# Fitting a minibinder to a sensor histidine kinase

How does a small protein hold on to a surface where greasy and polar groups sit side by side? The site here ran along a helix and a neighbouring strand, mixing methionine and phenylalanine with histidine, amides and carboxylates. A binder had to cover the hydrocarbon without stranding polar groups that would otherwise be content in water.

The target was a sensor histidine kinase from Staphylococcus hyicus, possibly just one domain of it. Nothing was measured in the laboratory: all structures and binding effects were computational predictions.

Target sequence: MNALDYELELESYVINDFVQEQFMSYFNQFHEKGMVVTFHMPTSYRAFIHHESMIRVLDNVTQNSLRYGNNIVNVSIQELQDDLIVCIQNDTMLDLRTEQLSHLFERSYTLDESRTQQQTGVGLYIVKTLMLRQQGDASIQFNQPMFEMRLTLKRDTACVT

Starting 63-residue minibinder: RRKSRGKIDLAKAVESMREYPGAAELSDEAFDAEHRSRGNYDGYDLVEAEVAALVSYLKSKLQ

Structure prediction before any mutation:
Amino acid sequence: MNALDYELELESYVINDFVQEQFMSYFNQFHEKGMVVTFHMPTSYRAFIHHESMIRVLDNVTQNSLRYGNNIVNVSIQELQDDLIVCIQNDTMLDLRTEQLSHLFERSYTLDESRTQQQTGVGLYIVKTLMLRQQGDASIQFNQPMFEMRLTLKRDTACVT
Amino acid sequence: RRKSRGKIDLAKAVESMREYPGAAELSDEAFDAEHRSRGNYDGYDLVEAEVAALVSYLKSKLQ
């Protein structure tokens, strides 16, 4: 059976706290690399997530920012209609071309010829796969020097009377 | 030296600060000083913005 035929059970969480707690727990590691994490999430949102999968997604994204980031990490949440986009943006010294961006979520893709330096086992393929299973998506924007991971989630907009 | 510090245990930090009456009403500076004195995290290396974000989060969990 195709693994993509299985969808995860989703529950509603305050996504702001979830993301904030993840990055704040790593403050010492970011600081040791001379990086600063800043949050831009004034509006509180609820999202449908699979808790364990989202932890794994955020761990992979955090490790990516720690490995490739240079000075800053900006964490924010944007509304897009019925979706939420969790944006994790870091500056980087990597020079990513548009061609490379389209391949970053592929299972075997590496940024250079030295695959041992890219740690594909915790790579962006896992992020994409788990986000899709949560009825969301993952995408990347790169406007040098800013690398931005965009995690799309289903917003919980249900009105509680 | 280069000694890697561990992840911050936010749940433990919240529980520890709940033992201080009126912690949520402290200034950010006083809160940070009390939090550090309890050994909840090593804030000596963190920059002002990180400290502010951490303090704001912890205070929000005490209310």

In the starting model, the binder's N-terminal loop lay along target residues 25 to 29, and its Leu10 touched the target's Glu21 and Met24. A later binder loop placed Leu46 against the target's Phe27 and His31. Binder helix 3 supplied Glu50, Leu54, Tyr57 and Lys61, the last forming a salt bridge with the target's Asp17.

A script chose the mutations, all in the binder. Each variant was built from, and compared with, the best design so far, which I'll call the working design.

## The loops along the target helix

With Lys7→Asn swapped in, the design ended up a stronger predicted binder. Lysine, in the N-terminal loop, had rested against the target's Ser25 and Tyr26, whereas the shorter asparagine hydrogen-bonded to the target's Asn28, and the pose shifted.

Binder residues Arg5, Gly6 and Ile8 gave up their earlier backbone hydrogen bonds. In exchange, Ile8 reached the target's Phe27 and made a backbone hydrogen bond to Asn28, while the binder's Glu50 settled against the target's His31. The gain may have come from this whole rearrangement. Asn7 entered the working design.

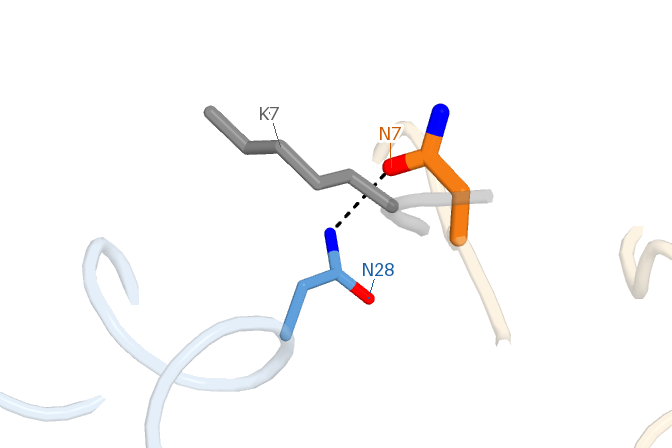
Lys7→Asn near target Asn28, with the old binder laid onto the new pose, the old side chain in gray, the new one in orange and target residues in blue. Only one of the repeated predictions is pictured each time, with dashes for its possible hydrogen bonds; only those that persist from model to model count as bonds in the text.

For Val47→Glu, the predicted change in binding was essentially nil. This loop valine had only grazed the target's Val36, and the longer glutamate leaned on it more fully. Perhaps the extra contact was offset by bringing a charge near hydrocarbon. The working design kept valine.

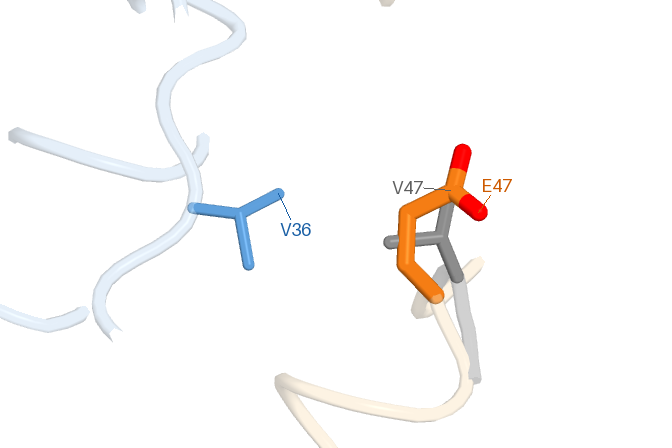
Val47→Glu beside target Val36.

Predicted affinity after Tyr44→Met improved. Both side chains lay against the target's His31 from the same binder loop, and elsewhere the binder's Asn7 gained packing against the target's Asn28. A flexible thioether may fit an imidazole more easily than a rigid phenol does, although the contacts did not establish that. Met44 was carried forward.

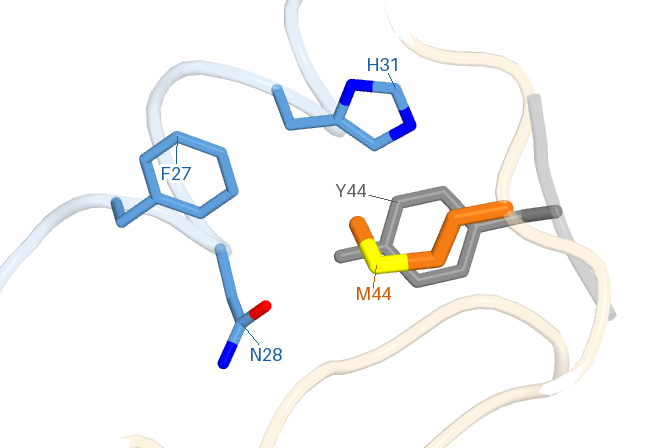
Tyr44→Met with target Phe27, Asn28 and His31.

## Helix 3 and the neighbouring loops

Swapping in Ala53→Pro and Leu54→Phe together left a far weaker predicted binder, for which no reliable pose emerged. In helix 3, Ala53 had touched the target's Phe39 and Leu54 its Phe27. Proline lacks the amide hydrogen that a helix needs, and phenylalanine could have crowded the neighbouring ring. Either might have been responsible, and both were discarded.

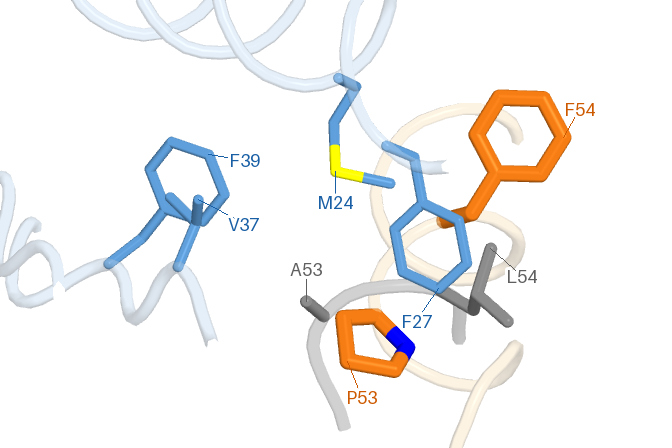
Ala53→Pro and Leu54→Phe laid onto the earlier pose, with target Met24, Phe27, Val37 and Phe39.

For Glu50→Asp with Tyr57→Phe, both in helix 3, the computed change was a decrease in binding. Aspartate kept glutamate's hydrogen bond to the target's His31 and its contact with Phe27, but no longer packed against His31 or Val36. Phenylalanine preserved tyrosine's packing along the target's Gln20, Glu21 and Met24 but, lacking a hydroxyl, lost the hydrogen bond to Glu21.

The binder's Leu54 picked up contact with Met24, evidently too little to compensate. Each mutation had removed something plausibly useful, so I can't divide the blame. Neither was kept.

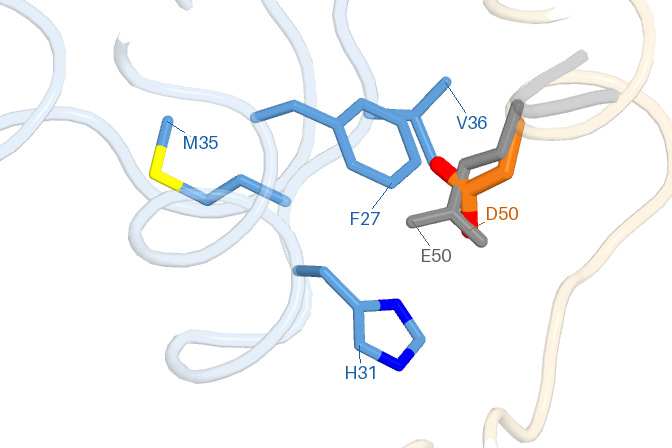
Glu50→Asp with target Phe27, His31, Met35 and Val36.

After Asn7→Lys and Ala53→Thr, predicted affinity rose. The restored lysine lay against the target's Asn28, as asparagine had. Threonine kept alanine's contact with the target's Phe39, reached Met24 and hydrogen-bonded to the backbone of Val37, while the binder's Glu50 lost contact with the target's Phe27.

Threonine offers both a methyl for greasy neighbours and a hydroxyl for an exposed strand backbone. That makes it an attractive explanation, but it arrived with a second mutation, and the credit belongs to the pair. Both joined the working design.

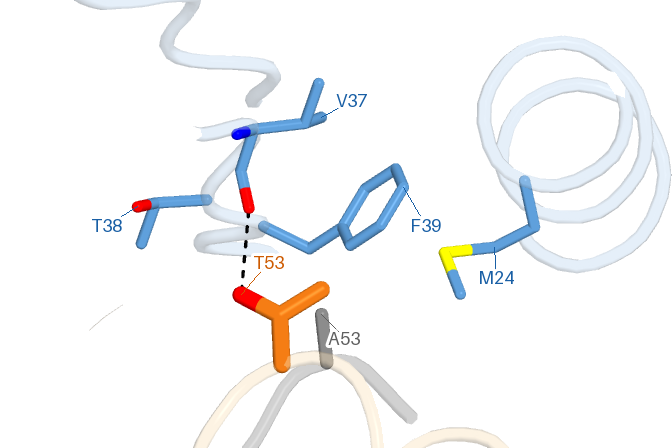
Ala53→Thr with target Met24, Val37, Thr38 and Phe39.

With Thr53→Ser swapped in, the variant was predicted to bind much like the working design. Serine retained the hydrogen bond to the target's Val37 backbone and the contact with Phe39. It lost Met24, while the binder's Glu50 regained the target's Phe27. The methyl therefore seemed dispensable with the hydroxyl still present. Threonine stayed.

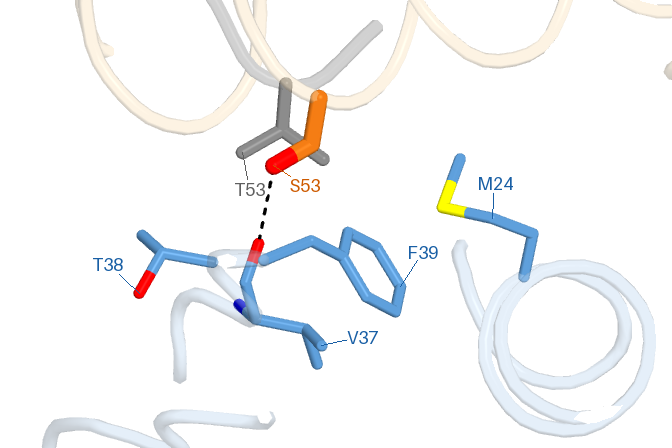
Thr53→Ser with target Met24, Val37, Thr38 and Phe39.

## Around the target's Phe27 and His31

For Asp45→Tyr with Leu46→Arg, the predicted change in binding was a large decrease, and the complex could not be modelled with confidence. Within this binder loop, Asp45 had merely brushed the target's His31, but Leu46 had nestled against both Phe27 and His31. Putting a long, charged side chain between those rings looks costly, though the bulky tyrosine may also have contributed. The pair was dropped.

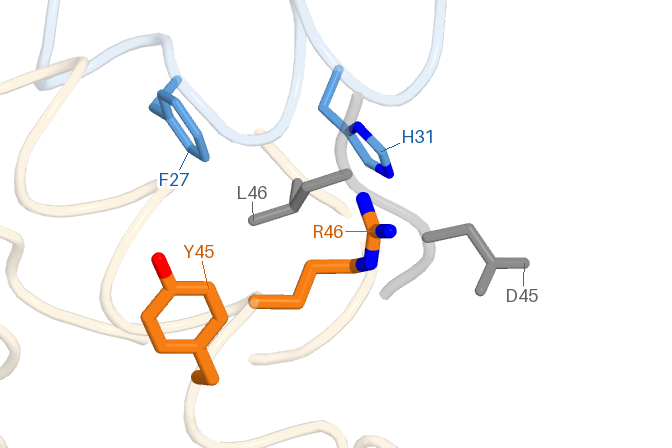
Asp45→Tyr and Leu46→Arg laid onto the earlier pose, with target Phe27 and His31.

Expected affinity after Ile8→Pro and Ala49→Gln fell sharply. Isoleucine had covered the target's Phe27 and made a backbone hydrogen bond to Asn28. Proline, which restricts a loop and cannot donate a backbone hydrogen bond, only rested against Asn28. In helix 3, glutamine turned alanine's faint contact with the target's Val36 into fuller packing. The losses at position 8 seem the likelier cause, but they were not tested alone. Neither mutation was retained.

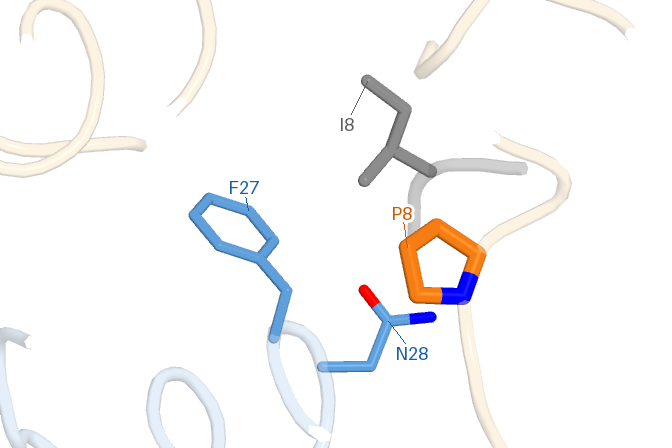
Ile8→Pro beside target Phe27 and Asn28.

Swapping in Glu50→Ser alone gave a much weaker predicted binder, with no dependable placement on the target. Glutamate had hydrogen-bonded to the target's His31 while lying against both His31 and Val36. Serine is polar too, but it is uncharged and probably too short to do those jobs from helix 3. Glutamate remained.

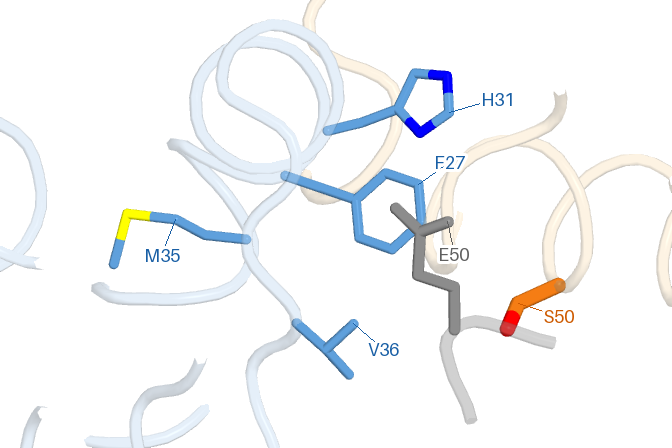
Glu50→Ser laid onto the earlier pose, with target Phe27, His31, Met35 and Val36.

For Leu46→Phe, the computed change in binding was a steep drop, again without a trustworthy pose. One might expect an aromatic ring to suit the target's Phe27 and His31, which leucine had touched. But phenylalanine is larger and flatter, and I infer that this spot depended on shape as well as hydrophobicity. That would also fit the earlier variant carrying arginine here. Leucine was kept.

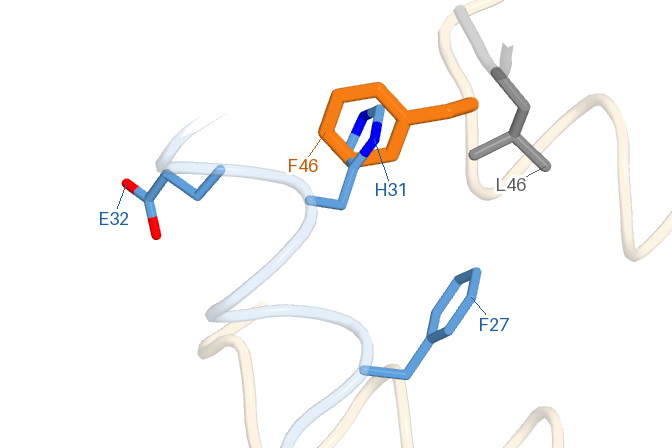
Leu46→Phe laid onto the earlier pose, with target Phe27, His31 and Glu32.

Predicted affinity after Leu10→Met with Glu50→Ser was greatly reduced, and the binder adopted a different pose. In helix 1, leucine had touched the target's Met24, whereas methionine found no lasting contact. Ser50 now sat against Met24, having left glutamate's target partners, His31 and Val36. Since that serine had been very damaging alone, we learn little about Met10 except that it offered no rescue. The working design stood.

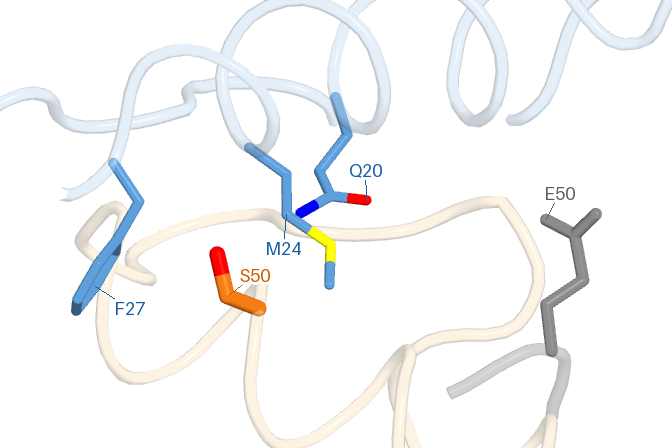
Glu50→Ser with target Gln20, Met24 and Phe27, the old binder laid onto the new pose.

With Glu50→Gln swapped in, the design ended up far weaker in predicted binding, and its position on the target was uncertain. Glutamine has glutamate's reach, so length alone could not account for the fit against the target's His31 and Val36. The carboxylate probably mattered, as a strong hydrogen-bond acceptor and a possible charge partner for histidine. This agrees with aspartate having kept the bond, though in a weaker double variant. Glu50 stayed.

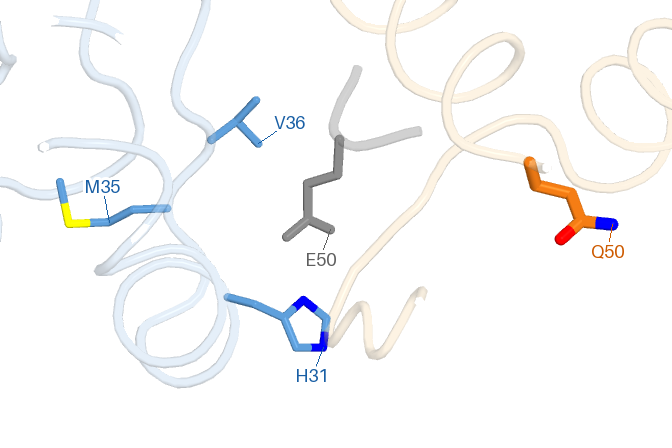
Glu50→Gln laid onto the earlier pose, with target His31, Met35 and Val36.

## The binder's helices and the edge of the interface

For Ala11→Asp with His35→Ala, the predicted change in binding was an increase. These binder positions, in helices 1 and 2 respectively, made no persistent contact with the target before or after, so the contacts don't explain the result. Aspartate often suits the start of a helix and alanine favors helical structure, but any benefit to the fold is conjecture. Both were carried forward.

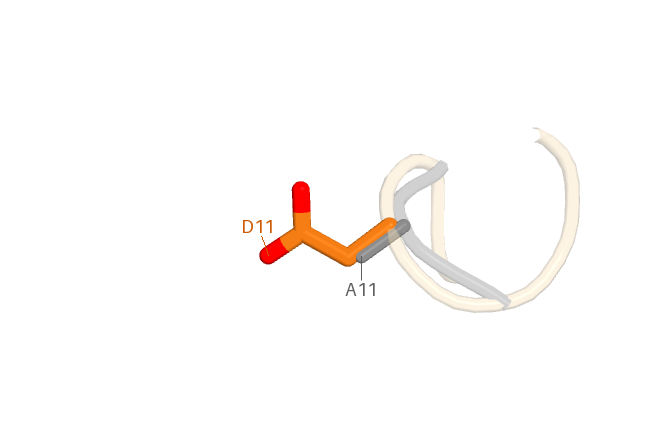
Ala11→Asp, with no target residue close enough to be drawn.

After Asn40→His and Asp45→Asn, computed affinity was about unchanged. Binder loop position 40 stayed clear of the target with either residue, and position 45 only skimmed the target's His31, whether acid or amide. The charge at this fringe position apparently mattered little. Neither mutation was adopted.

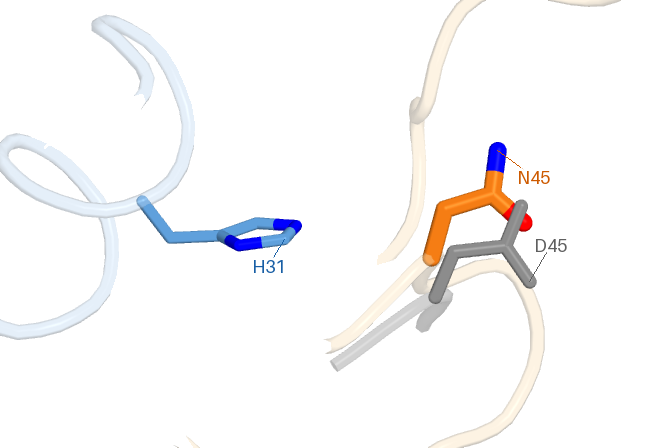
Asp45→Asn beside target His31.

Swapping in Leu54→Pro produced a far weaker predicted binder that lacked a credible pose. Leucine had pressed against the target's Phe27 from the middle of helix 3. Proline would be expected both to shrink that contact and to distort the helix carrying the binder's Glu50, Thr53 and Tyr57. It was set aside.

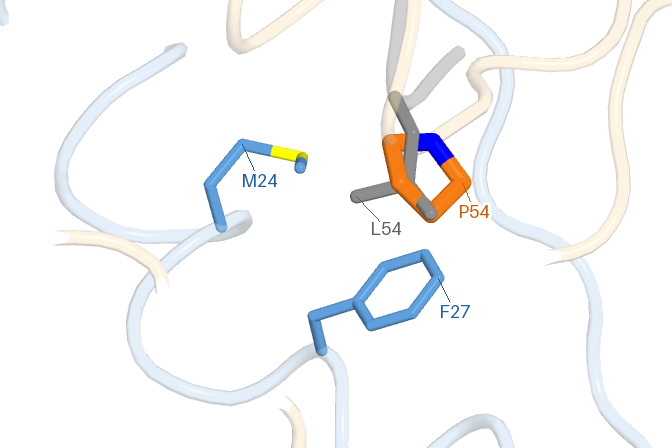
Leu54→Pro laid onto the earlier pose, with target Met24 and Phe27.

## What this target wants

The best design overall was the working design that emerged from Ala11→Asp and His35→Ala. It also carried Tyr44→Met and Ala53→Thr, while position 7 had returned to lysine. It was predicted to bind far better than the starting design, with a confidently modelled interface.

Final sequence: RRKSRGKIDLDKAVESMREYPGAAELSDEAFDAEARSRGNYDGMDLVEAEVATLVSYLKSKLQ

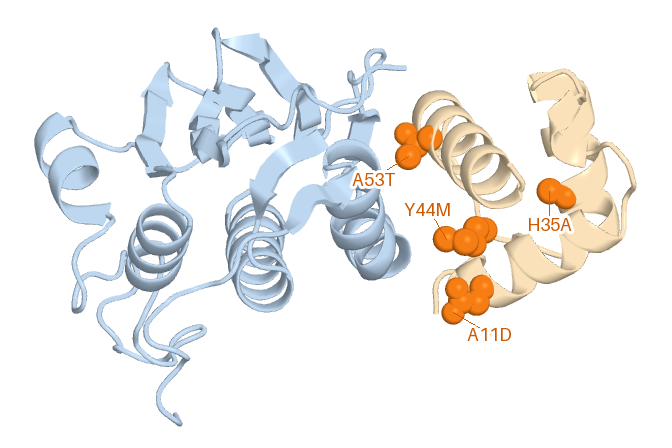
The final complex, with the target in pale blue, the binder in pale orange and side chains that differ from the start as orange spheres.

The predictions favored aliphatic side chains around the target's Phe27, supplied by the binder's Ile8, Leu46 and Leu54, with Leu10 covering the target's Met24. At the target's His31, they favored the binder's Met44 and Leu46 alongside Glu50, whose charge and reach both appeared important.

Facing the target's Val37 backbone, binder position 53 suited a small hydroxyl side chain, either threonine or serine. The binder's Tyr57 lay along the target helix and hydrogen-bonded to Glu21, which also formed the final salt bridge with the binder's Lys61. Lysine or asparagine at binder position 7 could sit beside the target's Asn28.

The predictions argued against shortening or neutralizing the binder's Glu50, enlarging Leu46, or putting proline into helix 3. Proline at position 8 and loss of the Tyr57 hydroxyl were also suspect, although each was seen only alongside another mutation. Binder positions 40, 45 and 47 tolerated the polar replacements in the variants that left Leu46 intact, without any predicted gain.